Student: The target is a four helix bundle protein from Bacteroidota: MERDLKGRTKKFALSIINLVELLPNTISGRAIANQLIRCGTSVAANYRAATRSRSDKEFVAKIGIVIEEADESEFWLEMIQEKGWFDVSLLKQEANELIAIFVSIVKKMKLK

The starting antibody Fv, numbered sequentially along each chain, is: VH: QVQLVQSGAEVKKPGSSVKVSCKASGGTLTKYFVHWVRQAPGQGLEYLGYILMKDDYTNYNEKFKGRVTITADKSTSTAYMELSSLRSEDTAVYYCARSGDITMGGKDDYWGQGTMVTVSS VL: DVVMTQSPLSLPVTLGQPASISCRSSQSLEFFPGLNFLYWFQQRPGQSPRRLIYKASNRDSGVPDRFSGSGSGTDFTLKISRVEAEDVGVYYCMQAMKQPLTFGQGTKLEIK

Computed backbone of the complex, before any changes:
């Protein structure tokens, strides 16, 4: 499970990159693409940084950032779904699953 | 049920322009993507671009270097494709296709019957 | 542009026998793990193209279950388990990972 999270979050980030390149180059399309690429790739980047934490407290704080970025990613994916540009339900589901995993990790760390 | 009806065949001289129409019957185009694809005689399919009618946004295959213009009339649920500076290699059947998404992989996809455009001197 | 390569280009088949068409892309079509932006179209003589398979392996409504798609990444296959006379035509793969959308060269299926 733990070893898969680096790969899984990287695949999520790459999927977000693939998605934003498909979006229409309208005002709303560009705005959503810019927000989504930032937060979606930050899920992976911040998780990678968290694995190099010097303390449990630093790790928990960085996982909190990962959760926030994944939650924001889900929000922008919901906006894309509602615009009807593309069916992002599988990507939205992945964001939700990542949130659940990282919330569980934080809960376990706090019980230590 | 839903049909995409395209304008009739055209014979054009090199250097001129052609405008092909694509109208929905028994449905609408206004909330859909309309893609344009062509097929030279005995050849494969070649993608031209799309219009997202509700946003009046177009994306073109750069291969055509500004010779293609895709437009729409929402009030008549009609899409148009205009190809300018025609060459003999532009002789092809031109198809419109409605799609529920940007990938031509959406729900409720329909193709027009095709419009033969012949470019000859 | 993503280059799509089909083989064979000509496929004579005896009625009732299986047929298999290969499609290879110059880039990965994996948008999301398990989700590939590869589509199969059938064009019967004198007709407009018709989508058979979407997202590599999903049959469109009204497509007989003798048609199946498989593959991932860069290598994909369309199979017809038992060829019928109505299957005569040209089959195209298409990628939708990047604009412009691109098609394979086509495979002409004929009855021997």
């Amino acid at each position: 499970m733990e070893r898969d999270l680096k790969g899984r979050t990287k695949k999520f980030a790459l999927s977000i990159i693939n998605l934003v390149e498909l979006l229409p180059n309208t005002i709303s399309g560009r705005a959503i693409a810019n927000q989504l690429i930032r937060c979606g790739t930050s899920v992976a980047a911040n998780y990678r940084a968290a694995t190099r934490s010097r303390s449990d407290k630093e790790f928990v704080a960085k996982i909190g950032i990962v959760i926030e970025e994944a939650d924001e990613s889900e929000f922008w994916l919901e906006m894309i779904q509602e615009k009807g540009w593309f069916d992002v339900s599988l990507l939205k589901q992945e964001a939700n699953e990542l949130i659940a995993i990282f919330v569980s990790i934080v809960k376990k760390m706090k019980l230590k | 049920q839903v049909q995409l009806v395209q304008s009739g065949a055209e014979v054009k001289k090199p250097g001129s322009s052609v405008k092909v129409s694509c109208k929905a019957s028994g449905g609408t185009l206004t909330k859909y993507f309309v893609h344009w694809v062509r097929q030279a005689p005995g050849q494969g399919l070649e993608y031209l671009g799309y219009i997202l009618m509700k946003d009046d946004y177009t994306n073109y295959n750069e291969k055509f270097k500004g010779r293609v213009t895709i437009t729409a009339d929402k009030s008549t649920s009609t899409a148009y494709m205009e190809l300018s500076s025609l060459r003999s290699e532009d002789t092809a059947v031109y198809y419109c296709a409605r799609s529920g998404d940007i990938t031509m992989g959406g729900k409720d996809d329909y193709w027009g019957q095709g419009t033969m455009v012949t470019v000859s001197s | 542009d993503v280059v799509m390569t089909q083989s064979p280009l000509s496929l004579p088949v005896t009625l009732g026998q299986p047929a298999s068409i290969s499609c290879r892309s110059s880039q990965s079509l994996e948008f999301f793990p398990g989700l590939n932006f590869l589509y199969w179209f059938q064009q019967r003589p004198g007709q407009s193209p018709r989508r058979l398979i979407y997202k590599a392996s999903n049959r469109d409504s009204g497509v007989p279950d003798r048609f199946s798609g498989s593959g991932s990444g860069t290598d994909f296959t369309l199979k017809i388990s038992r060829v019928e006379a109505e299957d005569v035509g040209v089959y195209y793969c298409m990628q939708a990972m990047k604009q412009p959308l691109t098609f394979g060269q086509g495979t002409k299926l004929e009855i021997k």

Tutor: All structures and binding effects here are predictions, not measurements.

Student: True or false: with heavy-chain Gly100→Met and light-chain Phe32→Met, the antibody no longer binds as well as the starting design.

Tutor: False; it is predicted to bind about as well. Either residue at heavy-chain position 100 only grazes target Gly84. Light-chain Met32 keeps phenylalanine's packing against target Leu90 and Leu91, though not Glu94, so another greasy side chain seems acceptable there. The start remains the working design.

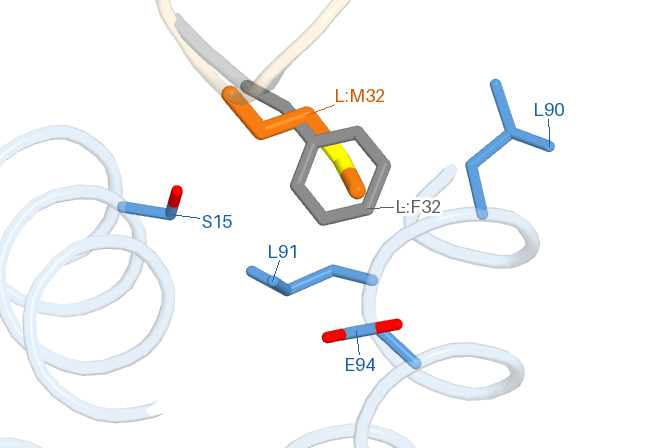
Light-chain Phe32→Met, with the old side chain gray, the new one orange, and target Ser15, Leu90, Leu91 and Glu94 blue. Throughout, dashed lines are the polar contacts of just the one model drawn; a bond that most other predictions lack is treated as absent in the text.

Student: Is the antibody improved by light-chain Phe32→Tyr?

Tutor: It appears not; predicted binding worsens. Tyrosine hydrogen-bonds to target Glu94 and meets Ser15, but leaves Leu90, while heavy-chain Tyr57 loses its hydrogen bond to the backbone of target Asn25. Accommodating the hydroxyl may cost more than its new bond repays.

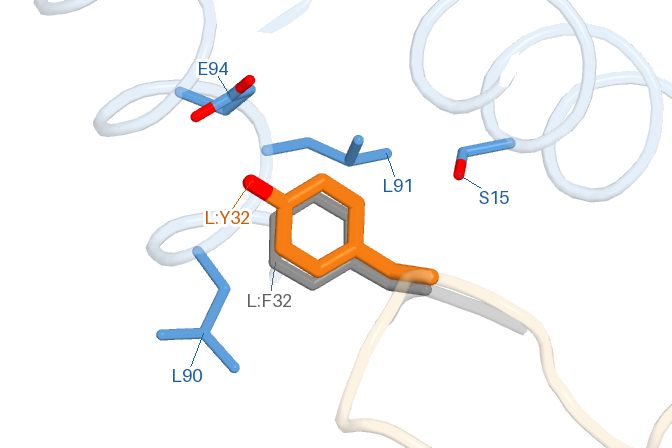
Light-chain Phe32→Tyr beside target Ser15, Leu90, Leu91 and Glu94.

Student: Describe the change in predicted affinity from heavy-chain Tyr50→Ala and Asp101→Asn with light-chain Leu35→Lys.

Tutor: Predicted affinity falls steeply. In the working design, heavy-chain Asp101 rests against target Phe86, while heavy-chain Tyr50 and light-chain Leu35 brush target Pro24 and Leu90, respectively. The mutant cannot be placed reliably on the target, so contacts cannot tell us which mutation is responsible.

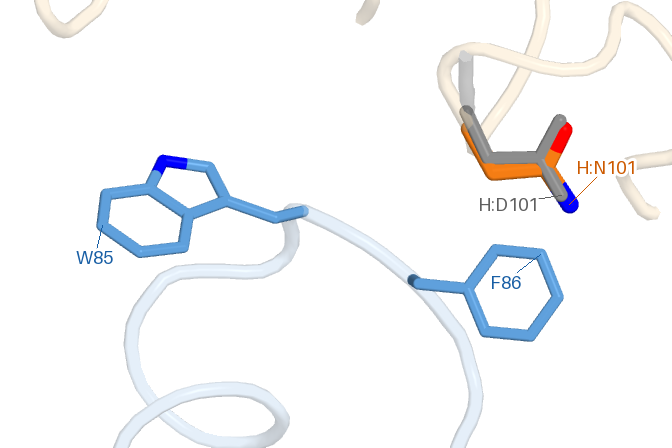
Heavy-chain Asp101→Asn beside target Trp85 and Phe86.

Student: Tell me whether the mutant with heavy-chain Asp55→Glu and light-chain Ala96→Gly gains or loses affinity.

Tutor: It gains predicted affinity and becomes the working design. Heavy-chain Asp55 hardly reaches target Thr26, Lys83 and Trp85. Glutamate, one carbon longer, forms a salt bridge with Lys83, hydrogen-bonds to Thr26 and Trp85, and lies against that tryptophan. Light-chain position 96 only skims target Leu22 either way. The acid's longer reach is the likely explanation, although the two mutations arrive together.

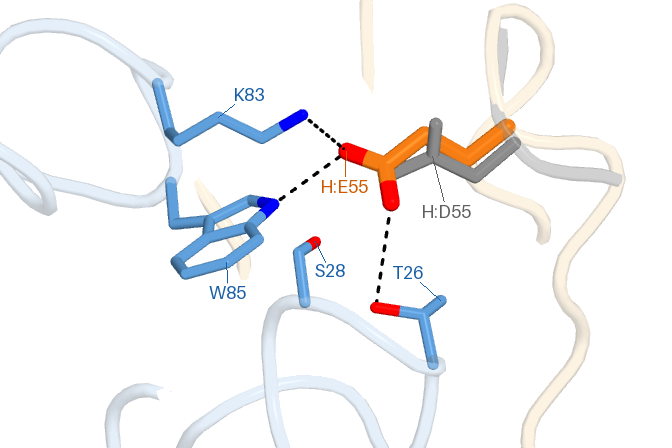
Heavy-chain Asp55→Glu among target Thr26, Ser28, Lys83 and Trp85.

Student: Relative to the working design, would heavy-chain Leu52→Ala with light-chain Pro33→Leu be expected to raise or lower binding?

Tutor: Lower it, most likely, and by a lot. Heavy-chain Leu52 lightly touches target Pro24 and Trp85, and light-chain Pro33 sits against target Lys11. No dependable complex emerges for the mutant. Losing proline's rigidity could loosen its loop, but that is conjecture.

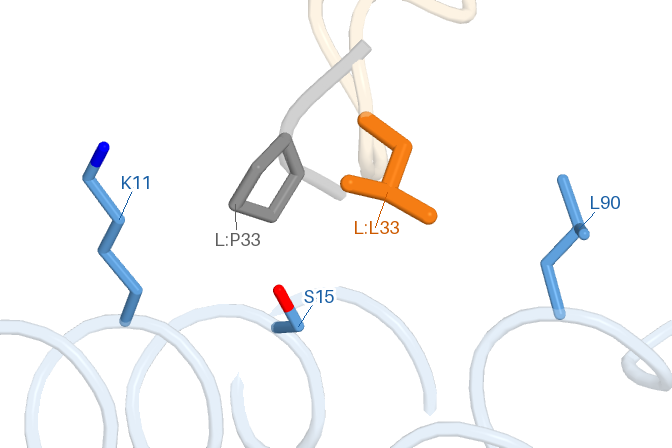
Light-chain Pro33→Leu near target Lys11, Ser15 and Leu90.

Student: Do light-chain Pro33→Gln and Met97→Tyr make the antibody stickier?

Tutor: No, it is predicted to be less sticky. Light-chain Gln33 gives up proline's contact with target Lys11 and only grazes Glu94. Light-chain Tyr97 hydrogen-bonds to target Asn18, where methionine packs, but the backbone of light-chain Phe31 loses its own bond to Asn18. One hydrogen bond is thus traded for another while packing is lost.

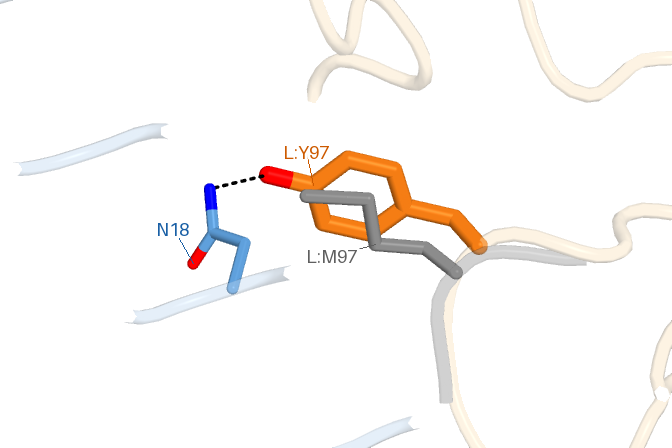
Light-chain Met97→Tyr beside target Asn18.

Student: True or false: with heavy-chain Ser99→Ala and Asp101→Gly plus light-chain Leu101→Phe, the antibody no longer binds as well as the working design.

Tutor: True, it is predicted to bind far less well, with no trustworthy bound arrangement. Of the three original residues, only heavy-chain Asp101 steadily contacts the target, at Phe86. That makes its loss a suspect, though the other mutations could disturb the loops from within.

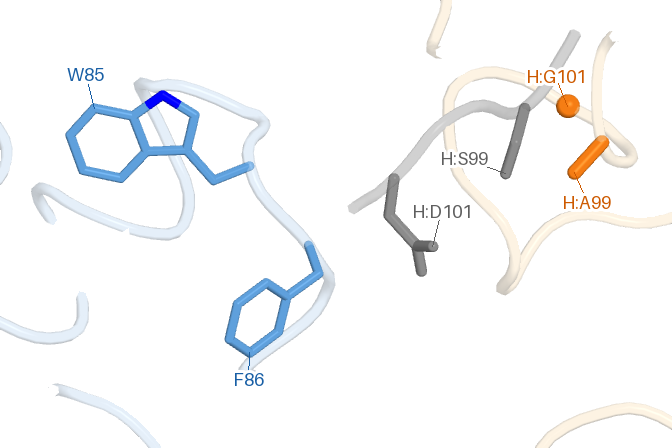
Heavy-chain Asp101→Gly and Ser99→Ala, overlaid on the working design's pose, with target Trp85 and Phe86.

Student: Is the antibody improved by heavy-chain Glu55→Asp and Asp101→Gly?

Tutor: It appears not; computed binding worsens greatly. One mutation shortens the acid that reaches target Thr26, Lys83 and Trp85, and the other removes the side chain against target Phe86. Both could matter, but the mutant's placement is too uncertain to show what survives.

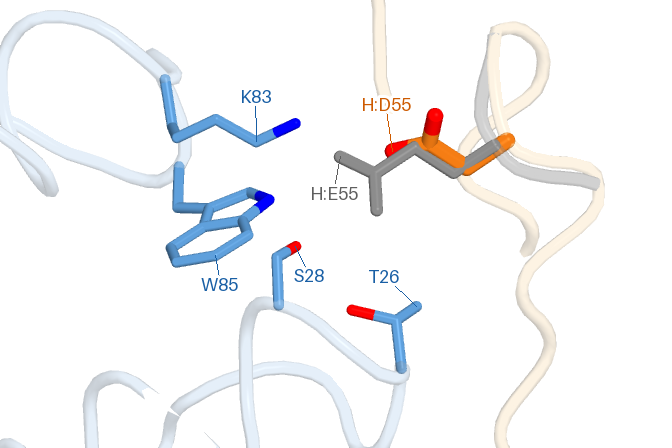
Heavy-chain Glu55→Asp, overlaid on the working design's pose, with target Thr26, Ser28, Lys83 and Trp85.

Student: Describe the change in predicted affinity from heavy-chain Glu55→Asp with light-chain Pro33→Phe.

Tutor: Predicted affinity falls. Heavy-chain Asp55 keeps the salt bridge to target Lys83 but loses both hydrogen bonds and the packing against Trp85. Light-chain Phe33 still meets target Lys11, and light-chain Phe31 picks up target Leu91. Charge alone seems insufficient at heavy-chain position 55, though replacing the proline may also contribute.

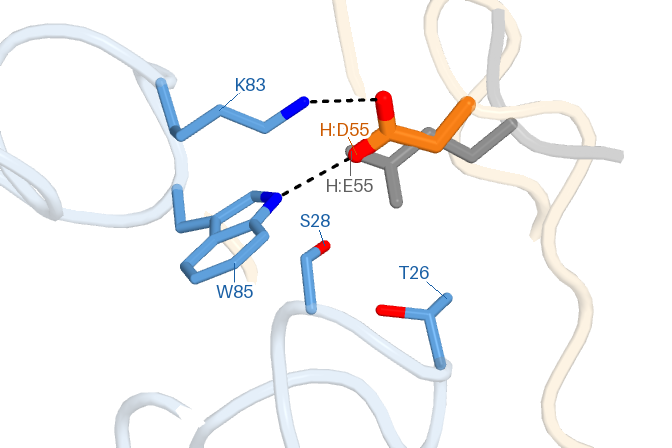
Heavy-chain Glu55→Asp among target Thr26, Ser28, Lys83 and Trp85.

Student: Tell me whether the mutant with light-chain Phe37→Ile, Gly96→Ala and Gln99→Leu gains or loses affinity.

Tutor: It gains predicted affinity, and all three enter the working design. In the light chain, position 37 shifts its faint contact from target Leu22 to Phe86, while position 96 still skims Leu22. Light-chain Leu99 now brushes Leu22 too, where glutamine has no steady contact, and light-chain Leu35 settles against target Leu90. A better fit to this hydrophobic patch is plausible, but no single mutation can take the credit.

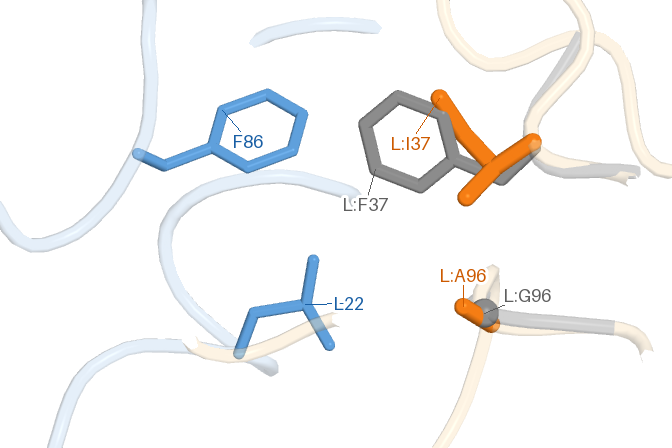
Light-chain Phe37→Ile and Gly96→Ala beside target Leu22 and Phe86.

Student: Would heavy-chain Phe33→Leu and Thr103→Ile with light-chain Glu30→Asp be expected to raise or lower binding relative to the working design?

Tutor: Lower it, most likely. Heavy-chain Leu33 loses phenylalanine's contact with target Trp85. Heavy-chain Ile103 keeps target Phe86 and adds Leu22, while light-chain position 30 stays marginal at target Asn18. Heavy-chain Leu52 and light-chain Leu99 also close in on target Pro24 and Leu22, respectively. The lost aromatic contact may outweigh all that added packing.

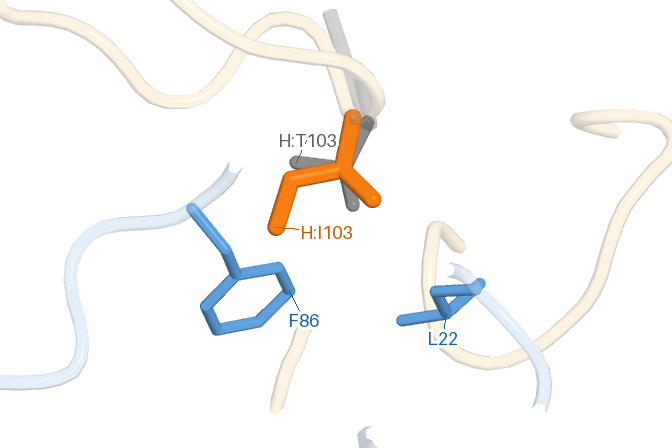
Heavy-chain Thr103→Ile beside target Leu22 and Phe86.

Student: Does light-chain Met97→Ser make the antibody stickier?

Tutor: Yes, it is predicted to be stickier, and this mutant becomes the working design. Serine gives up methionine's packing against target Asn18 and makes no steady target contact. Light-chain Phe32 trades target Leu90 and Glu94 for Phe86, light-chain Leu99 presses against target Leu22, and light-chain Phe31 loses its backbone hydrogen bond to target Ser15. Less bulk may let the neighbors seat better, but the contacts alone do not explain the gain.

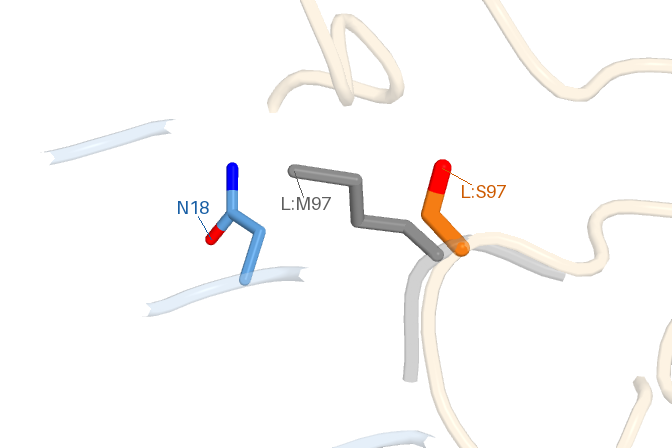
Light-chain Met97→Ser beside target Asn18.

Student: True or false: with heavy-chain Glu55→Ile, the antibody no longer binds as well as the working design.

Tutor: True, its modelled binding is far weaker. Isoleucine merely grazes target Thr26, and its side chain can form neither the salt bridge to Lys83 nor the hydrogen bonds to Thr26 and Trp85. As a lone mutation, it is good evidence that glutamate's polar network matters.

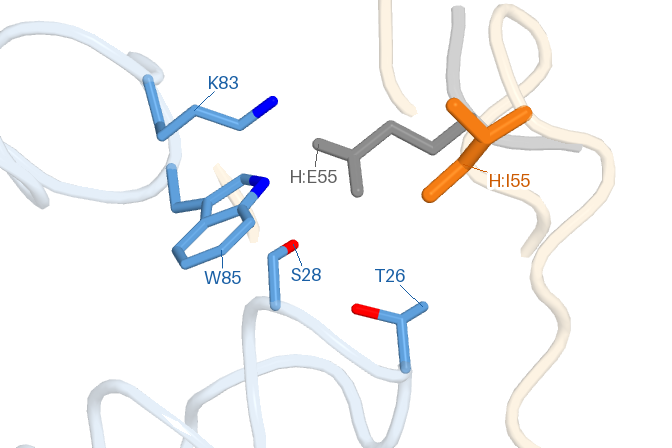
Heavy-chain Glu55→Ile among target Thr26, Ser28, Lys83 and Trp85.

Student: Is the antibody improved by heavy-chain Glu55→Phe with light-chain Leu35→Tyr?

Tutor: It appears not; predicted binding worsens sharply, and no reliable complex results. Phenylalanine cannot supply glutamate's polar bonds, which probably accounts for much of the loss. Light-chain Tyr35 also replaces a leucine lying against target Leu90, but its share is unknown.

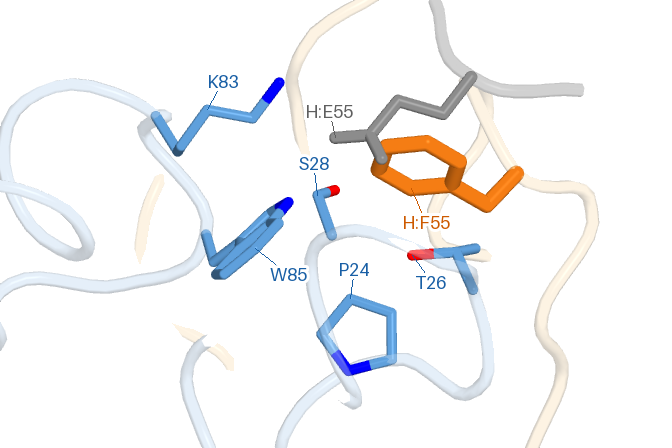
Heavy-chain Glu55→Phe among target Pro24, Thr26, Ser28, Lys83 and Trp85.

Student: Describe the change in predicted affinity from heavy-chain Asp101→Gly alone.

Tutor: Predicted affinity falls a long way. Glycine loses aspartate's contact with target Phe86 and only brushes Gly84 and Trp85. Heavy-chain Thr103 and light-chain Phe32 also leave Phe86, and the backbone bond of light-chain Phe31 moves from target Asn18 to Ser15. New packing at target Pro24 and Leu90 does not compensate. Aspartate may hold its loop in a shape that flexible glycine cannot maintain.

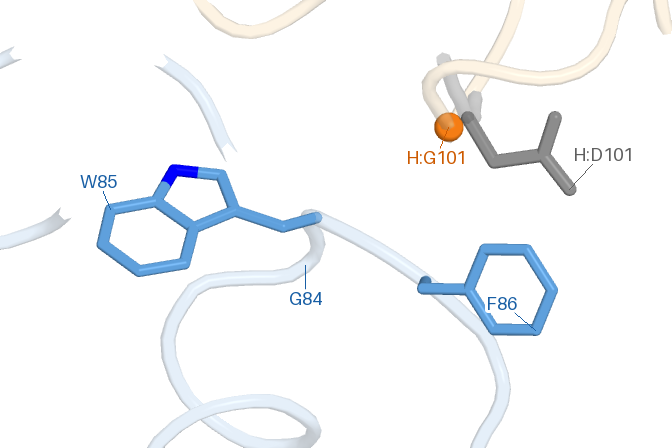
Heavy-chain Asp101→Gly beside target Gly84, Trp85 and Phe86.

Student: Tell me whether the heavy-chain Leu52→Ala mutant gains or loses affinity.

Tutor: It loses predicted affinity. Leucine's light touch on target Pro24 and Trp85 disappears, as does the hydrogen bond from heavy-chain Glu55 to target Thr26. A residue with little direct contact may still help position its neighbor.

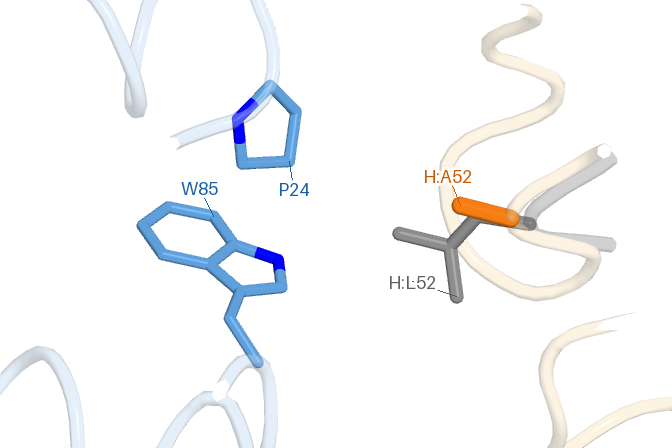
Heavy-chain Leu52→Ala beside target Pro24 and Trp85.

Student: Which design comes out best overall?

Tutor: The one carrying heavy-chain Asp55→Glu and light-chain Phe37→Ile, Met97→Ser and Gln99→Leu, with light-chain position 96 back at alanine. Its predicted binding is far better than the start's, and its interface is modelled with confidence. Its sequence is: VH: QVQLVQSGAEVKKPGSSVKVSCKASGGTLTKYFVHWVRQAPGQGLEYLGYILMKEDYTNYNEKFKGRVTITADKSTSTAYMELSSLRSEDTAVYYCARSGDITMGGKDDYWGQGTMVTVSS VL: DVVMTQSPLSLPVTLGQPASISCRSSQSLEFFPGLNILYWFQQRPGQSPRRLIYKASNRDSGVPDRFSGSGSGTDFTLKISRVEAEDVGVYYCMQASKLPLTFGQGTKLEIK

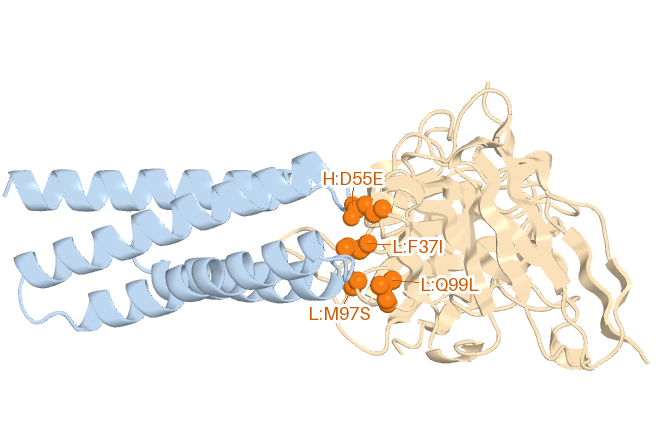
The final complex, with the target pale blue, the antibody pale orange, and side chains that differ from the start as orange spheres.

Student: What does this target want from a binder?

Tutor: The predictions favor hydrophobic cover over target Leu19, Leu22, Phe86, Leu90 and Leu91, supplied by light-chain Phe31, Phe32, Leu35, Ile37 and Leu99 together with heavy-chain Ile102. They also prefer small serine to methionine at light-chain position 97.

In the heavy chain, they favor a long acid, Glu55, reaching target Thr26, Lys83 and Trp85, and Asp101 alongside Thr103 against target Phe86. Aromatic rings complete the interface, with heavy-chain Phe33 on target Trp85 and heavy-chain Tyr57 along target Pro24 to Thr26.

Single mutations argue against isoleucine at heavy-chain position 55, glycine at 101 and alanine at 52, and against tyrosine at light-chain position 32. Replacing light-chain Pro33 or heavy-chain Phe33 also looks unfavorable, though that evidence comes only from combined mutations.